# Editing a minibinder against a Thiomicrospira Hpt domain

The binder covers a helical surface on an Hpt domain-containing protein from Thiomicrospira. Isoleucine and valine side chains make much of this surface hydrophobic, while serine, threonine, asparagine and glutamate add polar groups.

Target sequence: MSQPLNFKTLTHLKSVIGDSLAPILRTYLEITPPLVKELEAAIKQANAAEIKRHAHTLKGSSANIGAIDLPSLCLEMEGLARNGDVKKAEALYLKVNQAYRELETAIEQYLTTQPN

The starting design is a helical minibinder of 92 residues: SSEEEEEEREDLELLEELLRILYFFIESAYDNPELIKKFRKIMYDAIGKPKIPPPVAKLRDEIIEIILNEEDHKELKREIKRFRKELKKLEQ

The predicted pose of the binder on its target:
């Protein structure tokens, strides 16, 4: 089974920053879909430098909020880009996109279950 | 050493994590200055919440001033990275 999100990470953040967590998560959901599309575009252009850059950014931003599967796939994507293996990066992108959609759903569910 | 020292260390680590969040969100929103402006305000509120030891308070104040005022997002990222390194030295 996929593991999109570590709820212990979110619980820890919530305990320190309180009401600031929800705006951070909502901003993540706003900024990340264009980044996933930029990664796909870089792959279609066979632009290894841009693939590496976007995968690195997606990895970091997602790990910071407690994502599990997506950062691991992005780390693999960075490695493929570093080696110039754009064909394998194209195949891996399907998993990256799926992991992002599962993460998106998990974050939305988390936000609906939080008391005000 | 005490429970109070452990809480201060944990809050210092969280401040570094919050700066890392800001860094990567600026990366993600590279050409969207209105989104960066909105997020800087959100992060300003969040960064003020961890309890920070007095020797570090000046560093946080410097970070906050840069976050509020630096309009060049490449320079902002560089400053955030510098402050994260300073925080990691203090966590040792």
């Amino acid at each position: 089974m996929s593991q999109p999100l570590n709820f212990k990470t979110l619980t820890h953040l919530k305990s320190v920053i309180g009401d600031s967590l929800a705006p951070i998560l909502r901003t993540y959901l706003e900024i990340t879909p264009p980044l996933v599309k930029e990664l796909e575009a870089a792959i279609k252009q066979a632009n290894a430098a841009e693939i590496k850059r976007h995968a690195h950014t997606l990895k970091g931003s997602s790990a910071n909020i407690g994502a599990i599967d997506l950062p691991s796939l992005c780390l693999e994507m960075e490695g493929l880009a570093r080696n110039g293996d754009v064909k394998k990066a194209e195949a891996l992108y399907l998993k990256v996109n799926q992991a992002y959609r599962e993460l998106e759903t998990a974050i939305e569910q988390y936000l609906t279950t939080q008391p005000n | 050493s005490s429970e109070e020292e452990e809480e201060e260390r944990e809050d210092l680590e969280l401040l570094e994590e919050l700066l890392r969040i800001l860094y990567f969100f600026i990366e993600s929103a590279y050409d969207n200055p209105e989104l960066i402006k909105k997020f800087r305000k959100i992060m300003y509120d969040a960064i003020g919440k961890p309890k920070i030891p007095p020797p570090v308070a000046k560093l946080r104040d410097e970070i906050i001033e840069i976050i509020l005022n630096e309009e060049d997002h490449k320079e902002l990222k560089r400053e955030i990275k510098r402050f994260r390194k300073e925080l990691k030295k203090l966590e040792q």

The binder's first helix lies against target residues including Val16, Ile17, Ile31, Ser61 and Asn64, and its second covers target Pro23, Ile24, Thr27 and Glu30. All structures and outcomes here are computed predictions, untested by experiment. Each step edits the best design so far, called the reference, and is compared with it.

## Step 1: p.Glu17Ala

Binder Glu17, in helix 1, has no lasting contact with the target. With alanine there, predicted binding is essentially unchanged, and the starting design remains the reference. Alanine makes no steady contact either, suggesting that the glutamate contributes little.

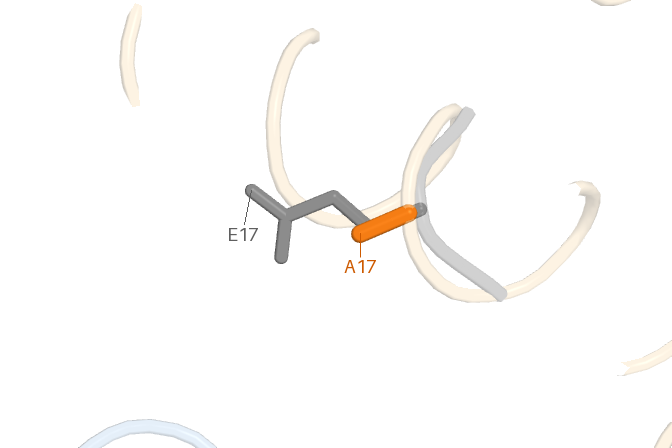
The p.Glu17Ala site, with the old side chain gray and the new one orange; target residues, blue in close-ups, are too distant to appear here. Here and below, any dashes link polar atoms that lie close in one sampled model; the discussion ignores those that don't recur across predictions.

## Step 2: p.Asp45Tyr

In helix 2, binder Asp45 only grazes target Ser20. Tyrosine is predicted to destabilize the complex greatly, and the variant cannot be placed reliably on the target. So light a contact does not explain this, though the added bulk or lost charge may matter.

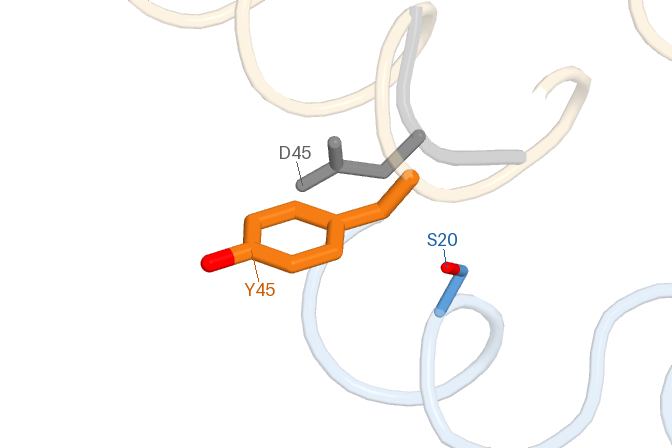
The p.Asp45Tyr edit beside target Ser20.

## Step 3: p.Phe25Ser/p.Phe39Tyr/p.Ile67Leu

Binder Phe25, in helix 1, rests against target Ile24, Thr27, Tyr28, Ile31 and Ser61. Binder Phe39, in helix 2, also meets target Ile24 and Thr27, while Ile67, in helix 3, has no steady target partner.

The combination is predicted to bind far more weakly, and no dependable arrangement of the complex emerges. Shrinking the well-packed Phe25 to a polar serine is a plausible cause, but this step cannot separate the edits.

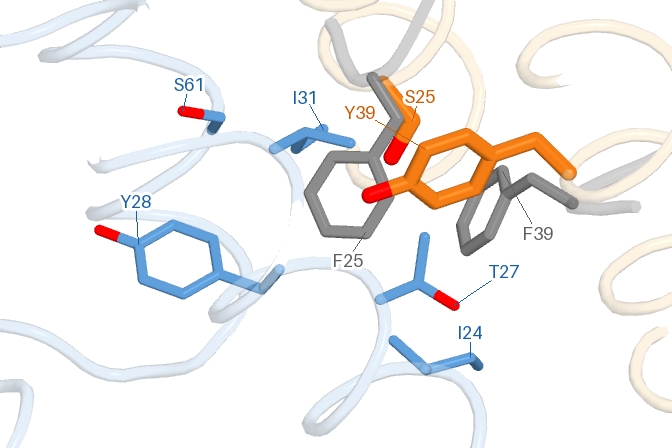
The p.Phe25Ser/p.Phe39Tyr edits with target Ile24, Thr27, Tyr28, Ile31 and Ser61.

## Step 4: p.Lys49Ile

Binder Lys49, at the end of helix 2, lies against target Ile17 and hydrogen-bonds to that residue's backbone and to target Ser20. Isoleucine is predicted to destabilize the complex severely, leaving the binder's placement uncertain. This site may need a flexible, charged side chain, which a branched hydrocarbon cannot imitate.

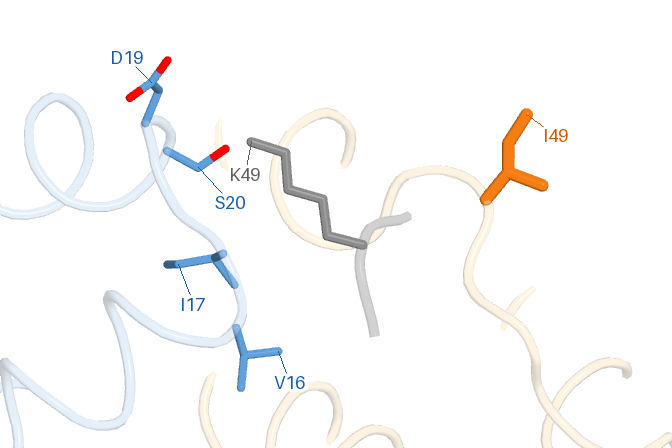
The p.Lys49Ile variant overlaid on the reference pose, with target Val16, Ile17, Asp19 and Ser20.

## Step 5: p.Glu13Tyr/p.Glu17Ala/p.Pro50Ala

Binder Glu13 and Glu17, in helix 1, make no steady target contacts, whereas Pro50, in the loop after helix 2, sits against target Val16. Together the edits are predicted to stabilize the complex, and all three enter the reference.

Binder Tyr13 finds no lasting partner, Ala17 brushes target Asn64, and Ala50 only skims target Val16. Binder Leu14 gains packing against target Leu13. However, the binder's Lys38 loses its salt bridge to target Glu30, and its Arg20 and Lys49 lose backbone-mediated hydrogen bonds with target Asn64 and Ile17, respectively. These mixed changes neither explain the gain nor single out an edit.

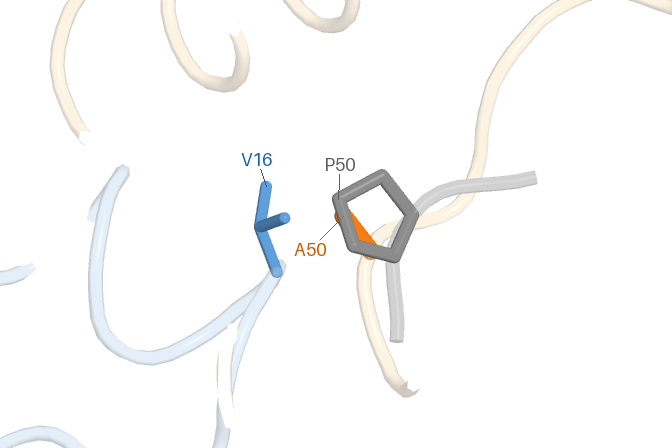
The p.Pro50Ala edit next to target Val16.

## Step 6: p.Leu18Thr

Binder Leu18, in helix 1, packs against target Ile17. The threonine variant is predicted to bind much more weakly. Threonine still meets Ile17 and the binder's Lys38 salt bridge returns, but binder Lys49 loses its hydrogen bond to target Ser20. A shorter, more polar side chain probably covers the hydrophobic isoleucine less well.

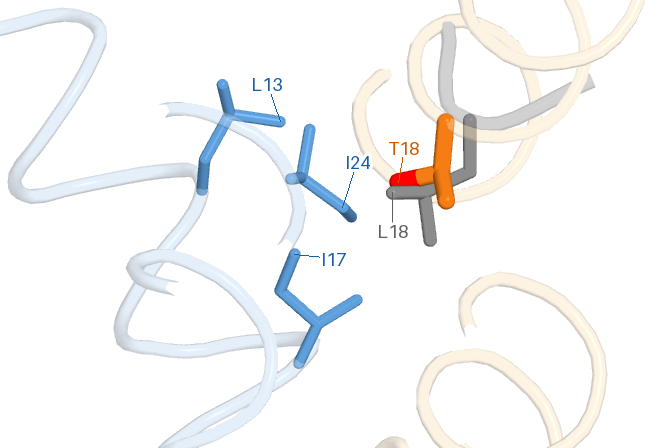
The p.Leu18Thr edit among target Leu13, Ile17 and Ile24.

## Step 7: p.Phe25Ser/p.Phe39Ala/p.Lys49Ala

In the reference, binder Phe25 contacts target Thr27 and Ile31, and binder Phe39 contacts target Ile24 and Thr27. Binder Lys49 touches target Ile17 and hydrogen-bonds to target Ser20. Shortening all three is predicted to destabilize the complex greatly.

Binder Ser25 now scarcely reaches target Ile31, Ala39 has no steady contact, and Ala49 just brushes target Val16 and Ile17. New contacts elsewhere, including binder Tyr30 with target Glu38, apparently cannot replace the lost packing. Each edit's share is unknown.

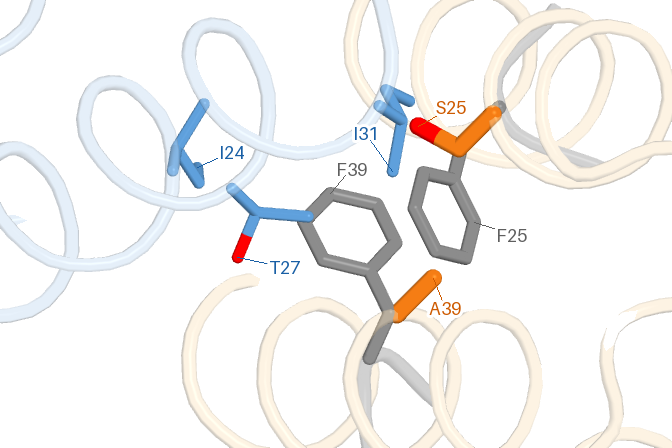
The p.Phe25Ser/p.Phe39Ala edits with target Ile24, Thr27 and Ile31.

## Step 8: p.Phe25His

Binder Phe25, lying against target Thr27 and Ile31, now changes alone. With histidine, the design is predicted to bind more weakly. The new ring keeps both partners and adds target Tyr28, but binder Phe39 loses target Ile24 and binder Lys49 loses its bond to target Ser20. Histidine is flat like phenylalanine, yet its polarity probably suits this hydrophobic patch less well.

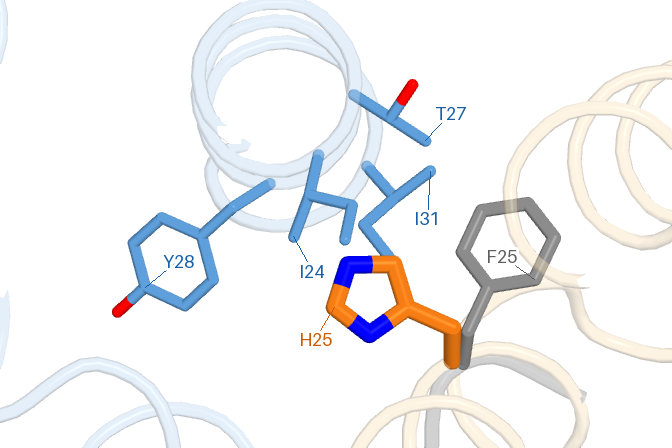
The p.Phe25His edit facing target Ile24, Thr27, Tyr28 and Ile31.

## Step 9: p.Phe39Tyr

Binder Phe39 rests on target Ile24 and Thr27. Adding a hydroxyl to its ring is predicted to stabilize the complex, and this variant becomes the reference.

Tyr39 packs against target Thr27 and Ile31. Binder Ile21 and Phe25 now reach target Ile24, and binder Phe24 reaches target Ile31, while contacts with target Gly60, Glu30 and Ser20 are lost. The gain may come from better seating on the hydrophobic patch. It also suggests that the tyrosine was not the problem in step 3.

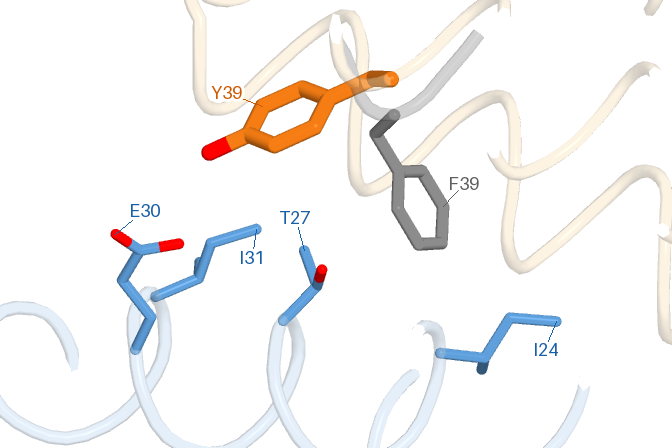
The p.Phe39Tyr edit with target Ile24, Thr27, Glu30 and Ile31.

## Step 10: p.Tyr13Lys

Binder Tyr13 has no persistent target contact. Lysine in its place is predicted to destabilize the complex greatly. It finds no partner either, and a backbone-to-backbone hydrogen bond between binder Lys51 and target Val16 disappears. Direct contacts at position 13 do not explain the result.

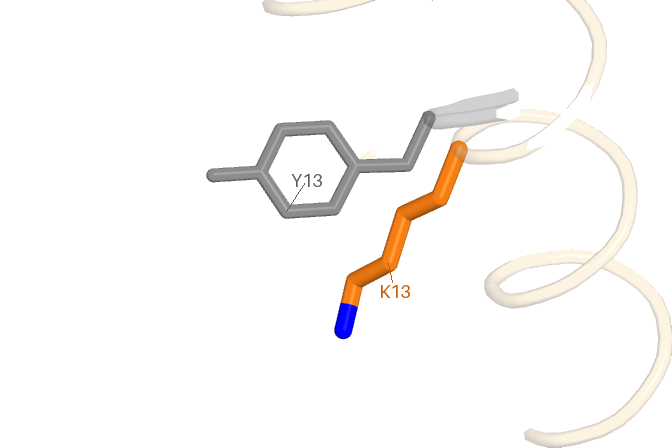
The p.Tyr13Lys site, with no target residue near enough to draw.

## Step 11: p.Lys49Leu

In the current reference, binder Lys49 only grazes target Val16. The leucine variant is predicted to bind far more weakly. Leucine lightly touches target Val16, Ile17 and Ser20. Lysine's earlier hydrogen bonds are already absent from the reference, so its charge or flexibility is a likelier explanation, consistent with step 4.

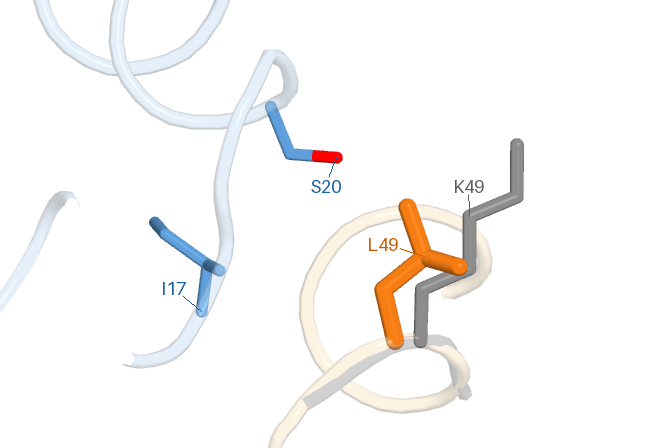
The p.Lys49Leu edit near target Ile17 and Ser20.

## Step 12: p.Phe24Leu

From helix 1, binder Phe24 spans target Ile31, Thr57 and Ser61. Swapping it for leucine is predicted to destabilize the complex substantially. Leucine retains only Ile31, and binder Lys51 loses its backbone bond to target Val16. The smaller side chain seems unable to cover what the ring does.

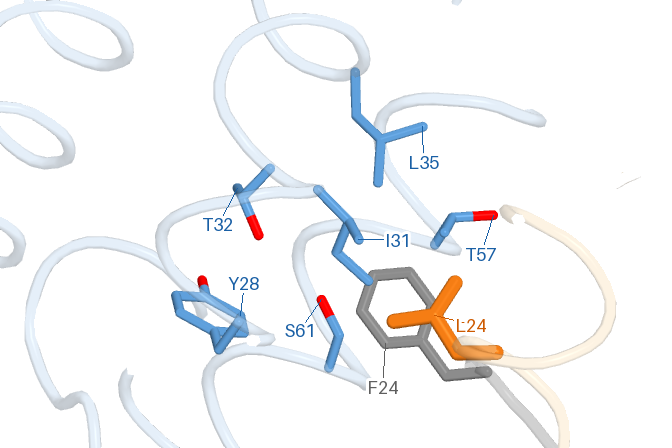
The p.Phe24Leu edit with target residues including Ile31, Thr57 and Ser61.

## Step 13: p.Leu14Met/p.Phe24Ile/p.Ala46Arg

Binder Leu14, in helix 1, meets target Leu13 and Val16, and binder Phe24 covers target Ile31, Thr57 and Ser61. Binder Ala46, in helix 2, skims target Ile17, Ser20 and Ile24.

This variant is predicted to bind much more weakly and has no reliable bound position. Losing the ring or crowding the interface with arginine could be responsible, and an effect of methionine cannot be excluded.

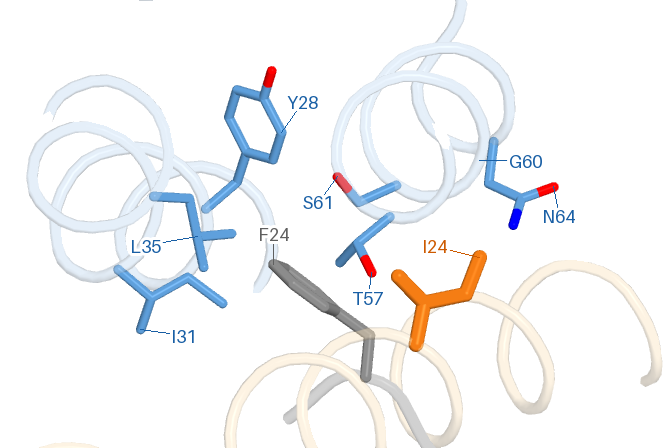
The p.Phe24Ile edit with target residues including Ile31, Thr57, Gly60 and Ser61.

## Step 14: p.Phe25Leu

Binder Phe25 now packs against target Ile24, Thr27 and Ile31. Leucine is predicted to destabilize the complex severely, and its contacts cannot be assigned with confidence. Given the milder loss with histidine on an earlier reference, a flat ring may matter more here than hydrophobicity alone.

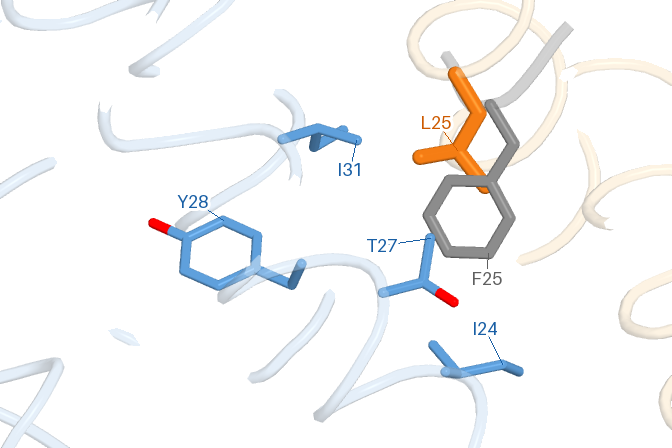
The p.Phe25Leu edit beside target Ile24, Thr27, Tyr28 and Ile31.

## Step 15: p.Phe24Asp

Aspartate replaces the binder ring that covers target Ile31, Thr57 and Ser61. The design is predicted to bind far more weakly, with no trustworthy docked arrangement. Aspartate probably sacrifices the ring's reach while bringing a charge close to hydrophobic Ile31.

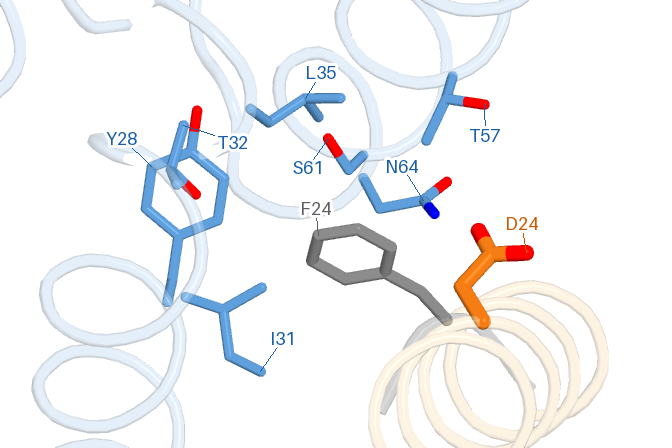
The p.Phe24Asp variant overlaid on the reference pose, with target residues including Ile31, Leu35, Thr57 and Ser61.

## Step 16: p.Leu35Lys

Binder Leu35, in helix 2, has no steady target contact in the reference. With lysine, the design is predicted to bind more tightly, and the edit is kept. Lys35 only brushes target Glu30, but binder Tyr39 gains a hydrogen bond to that glutamate. This bond, along with a positive charge near the acidic group, may account for the gain.

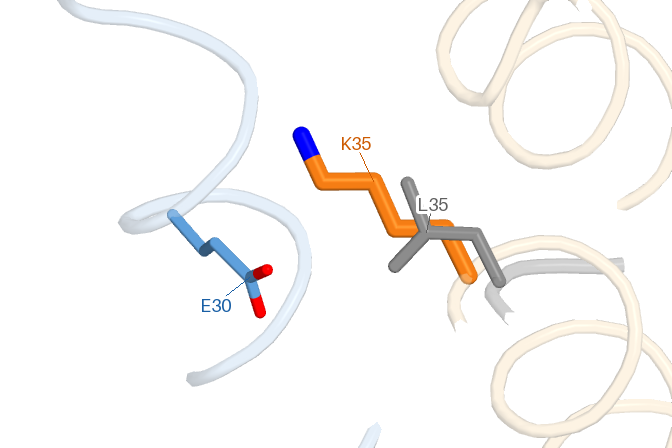
The p.Leu35Lys edit near target Glu30.

## Step 17: p.Asp31Ile

Binder Asp31 sits in the loop between helices 1 and 2, without a lasting target partner. Isoleucine is predicted to destabilize the complex greatly. It makes no steady contact itself, but binder Tyr39 loses its bond to target Glu30, even as binder Leu14 regains target Leu13. Aspartate often supports turns, so the edit may disturb the loop that positions the helices.

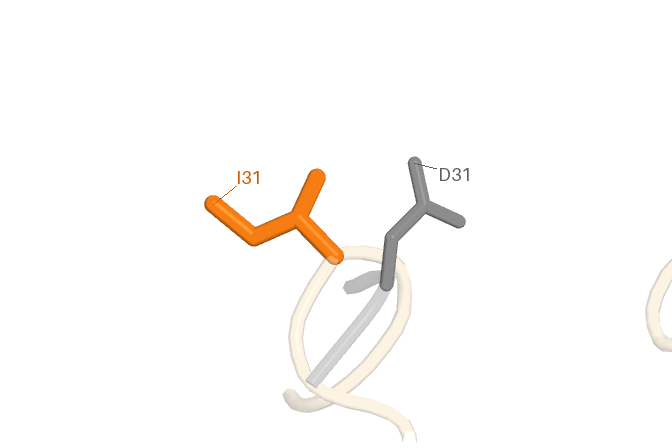
The p.Asp31Ile site, with no target residue close enough to show.

## The final design and what this target wants

The best design is the one from step 16, carrying p.Glu13Tyr/p.Glu17Ala/p.Leu35Lys/p.Phe39Tyr/p.Pro50Ala. It is predicted to bind far more tightly than the starting design, and its interface is modelled with confidence.

Final sequence: SSEEEEEEREDLYLLEALLRILYFFIESAYDNPEKIKKYRKIMYDAIGKAKIPPPVAKLRDEIIEIILNEEDHKELKREIKRFRKELKKLEQ

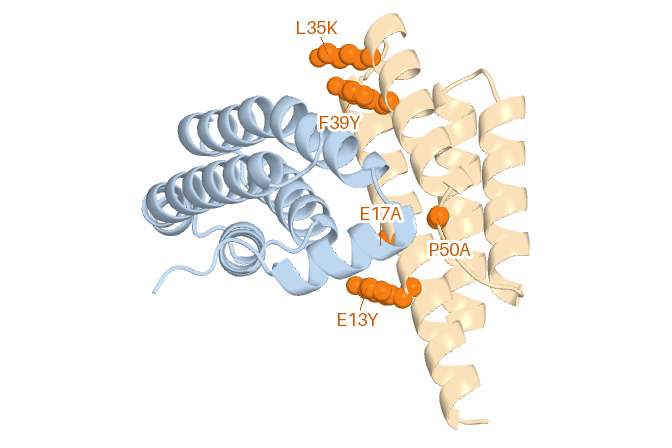
The whole final complex, with the target pale blue, the binder pale orange and the side chains that differ from the start as orange spheres.

The predictions favor an aromatic cluster around target Ile31. Binder Phe24 extends from there to target Leu35, Thr57 and Ser61, and binder Phe25 to target Ile24 and Thr27. Binder Tyr39 also covers target Thr27 and hydrogen-bonds to target Glu30. Around these rings, the binder's aliphatic Leu14, Leu18, Ile21, Ile42 and Met43 cover target Val16, Ile17, Pro23 and Ile24.

Polar contacts complete the modelled interface. Target Glu30 forms a salt bridge with binder Lys38 and has binder Lys35 nearby. Binder Arg20 hydrogen-bonds to target Asn64, and the backbone of binder Lys51 pairs with that of target Val16.

On the binder, the predictions argue against smaller or more polar side chains at positions 18, 24 and 25, and against aliphatic replacements for Lys49. They also favor keeping Tyr13, Asp31 and Asp45, where the substitutions tried are costly even though these residues make little or no contact with the target.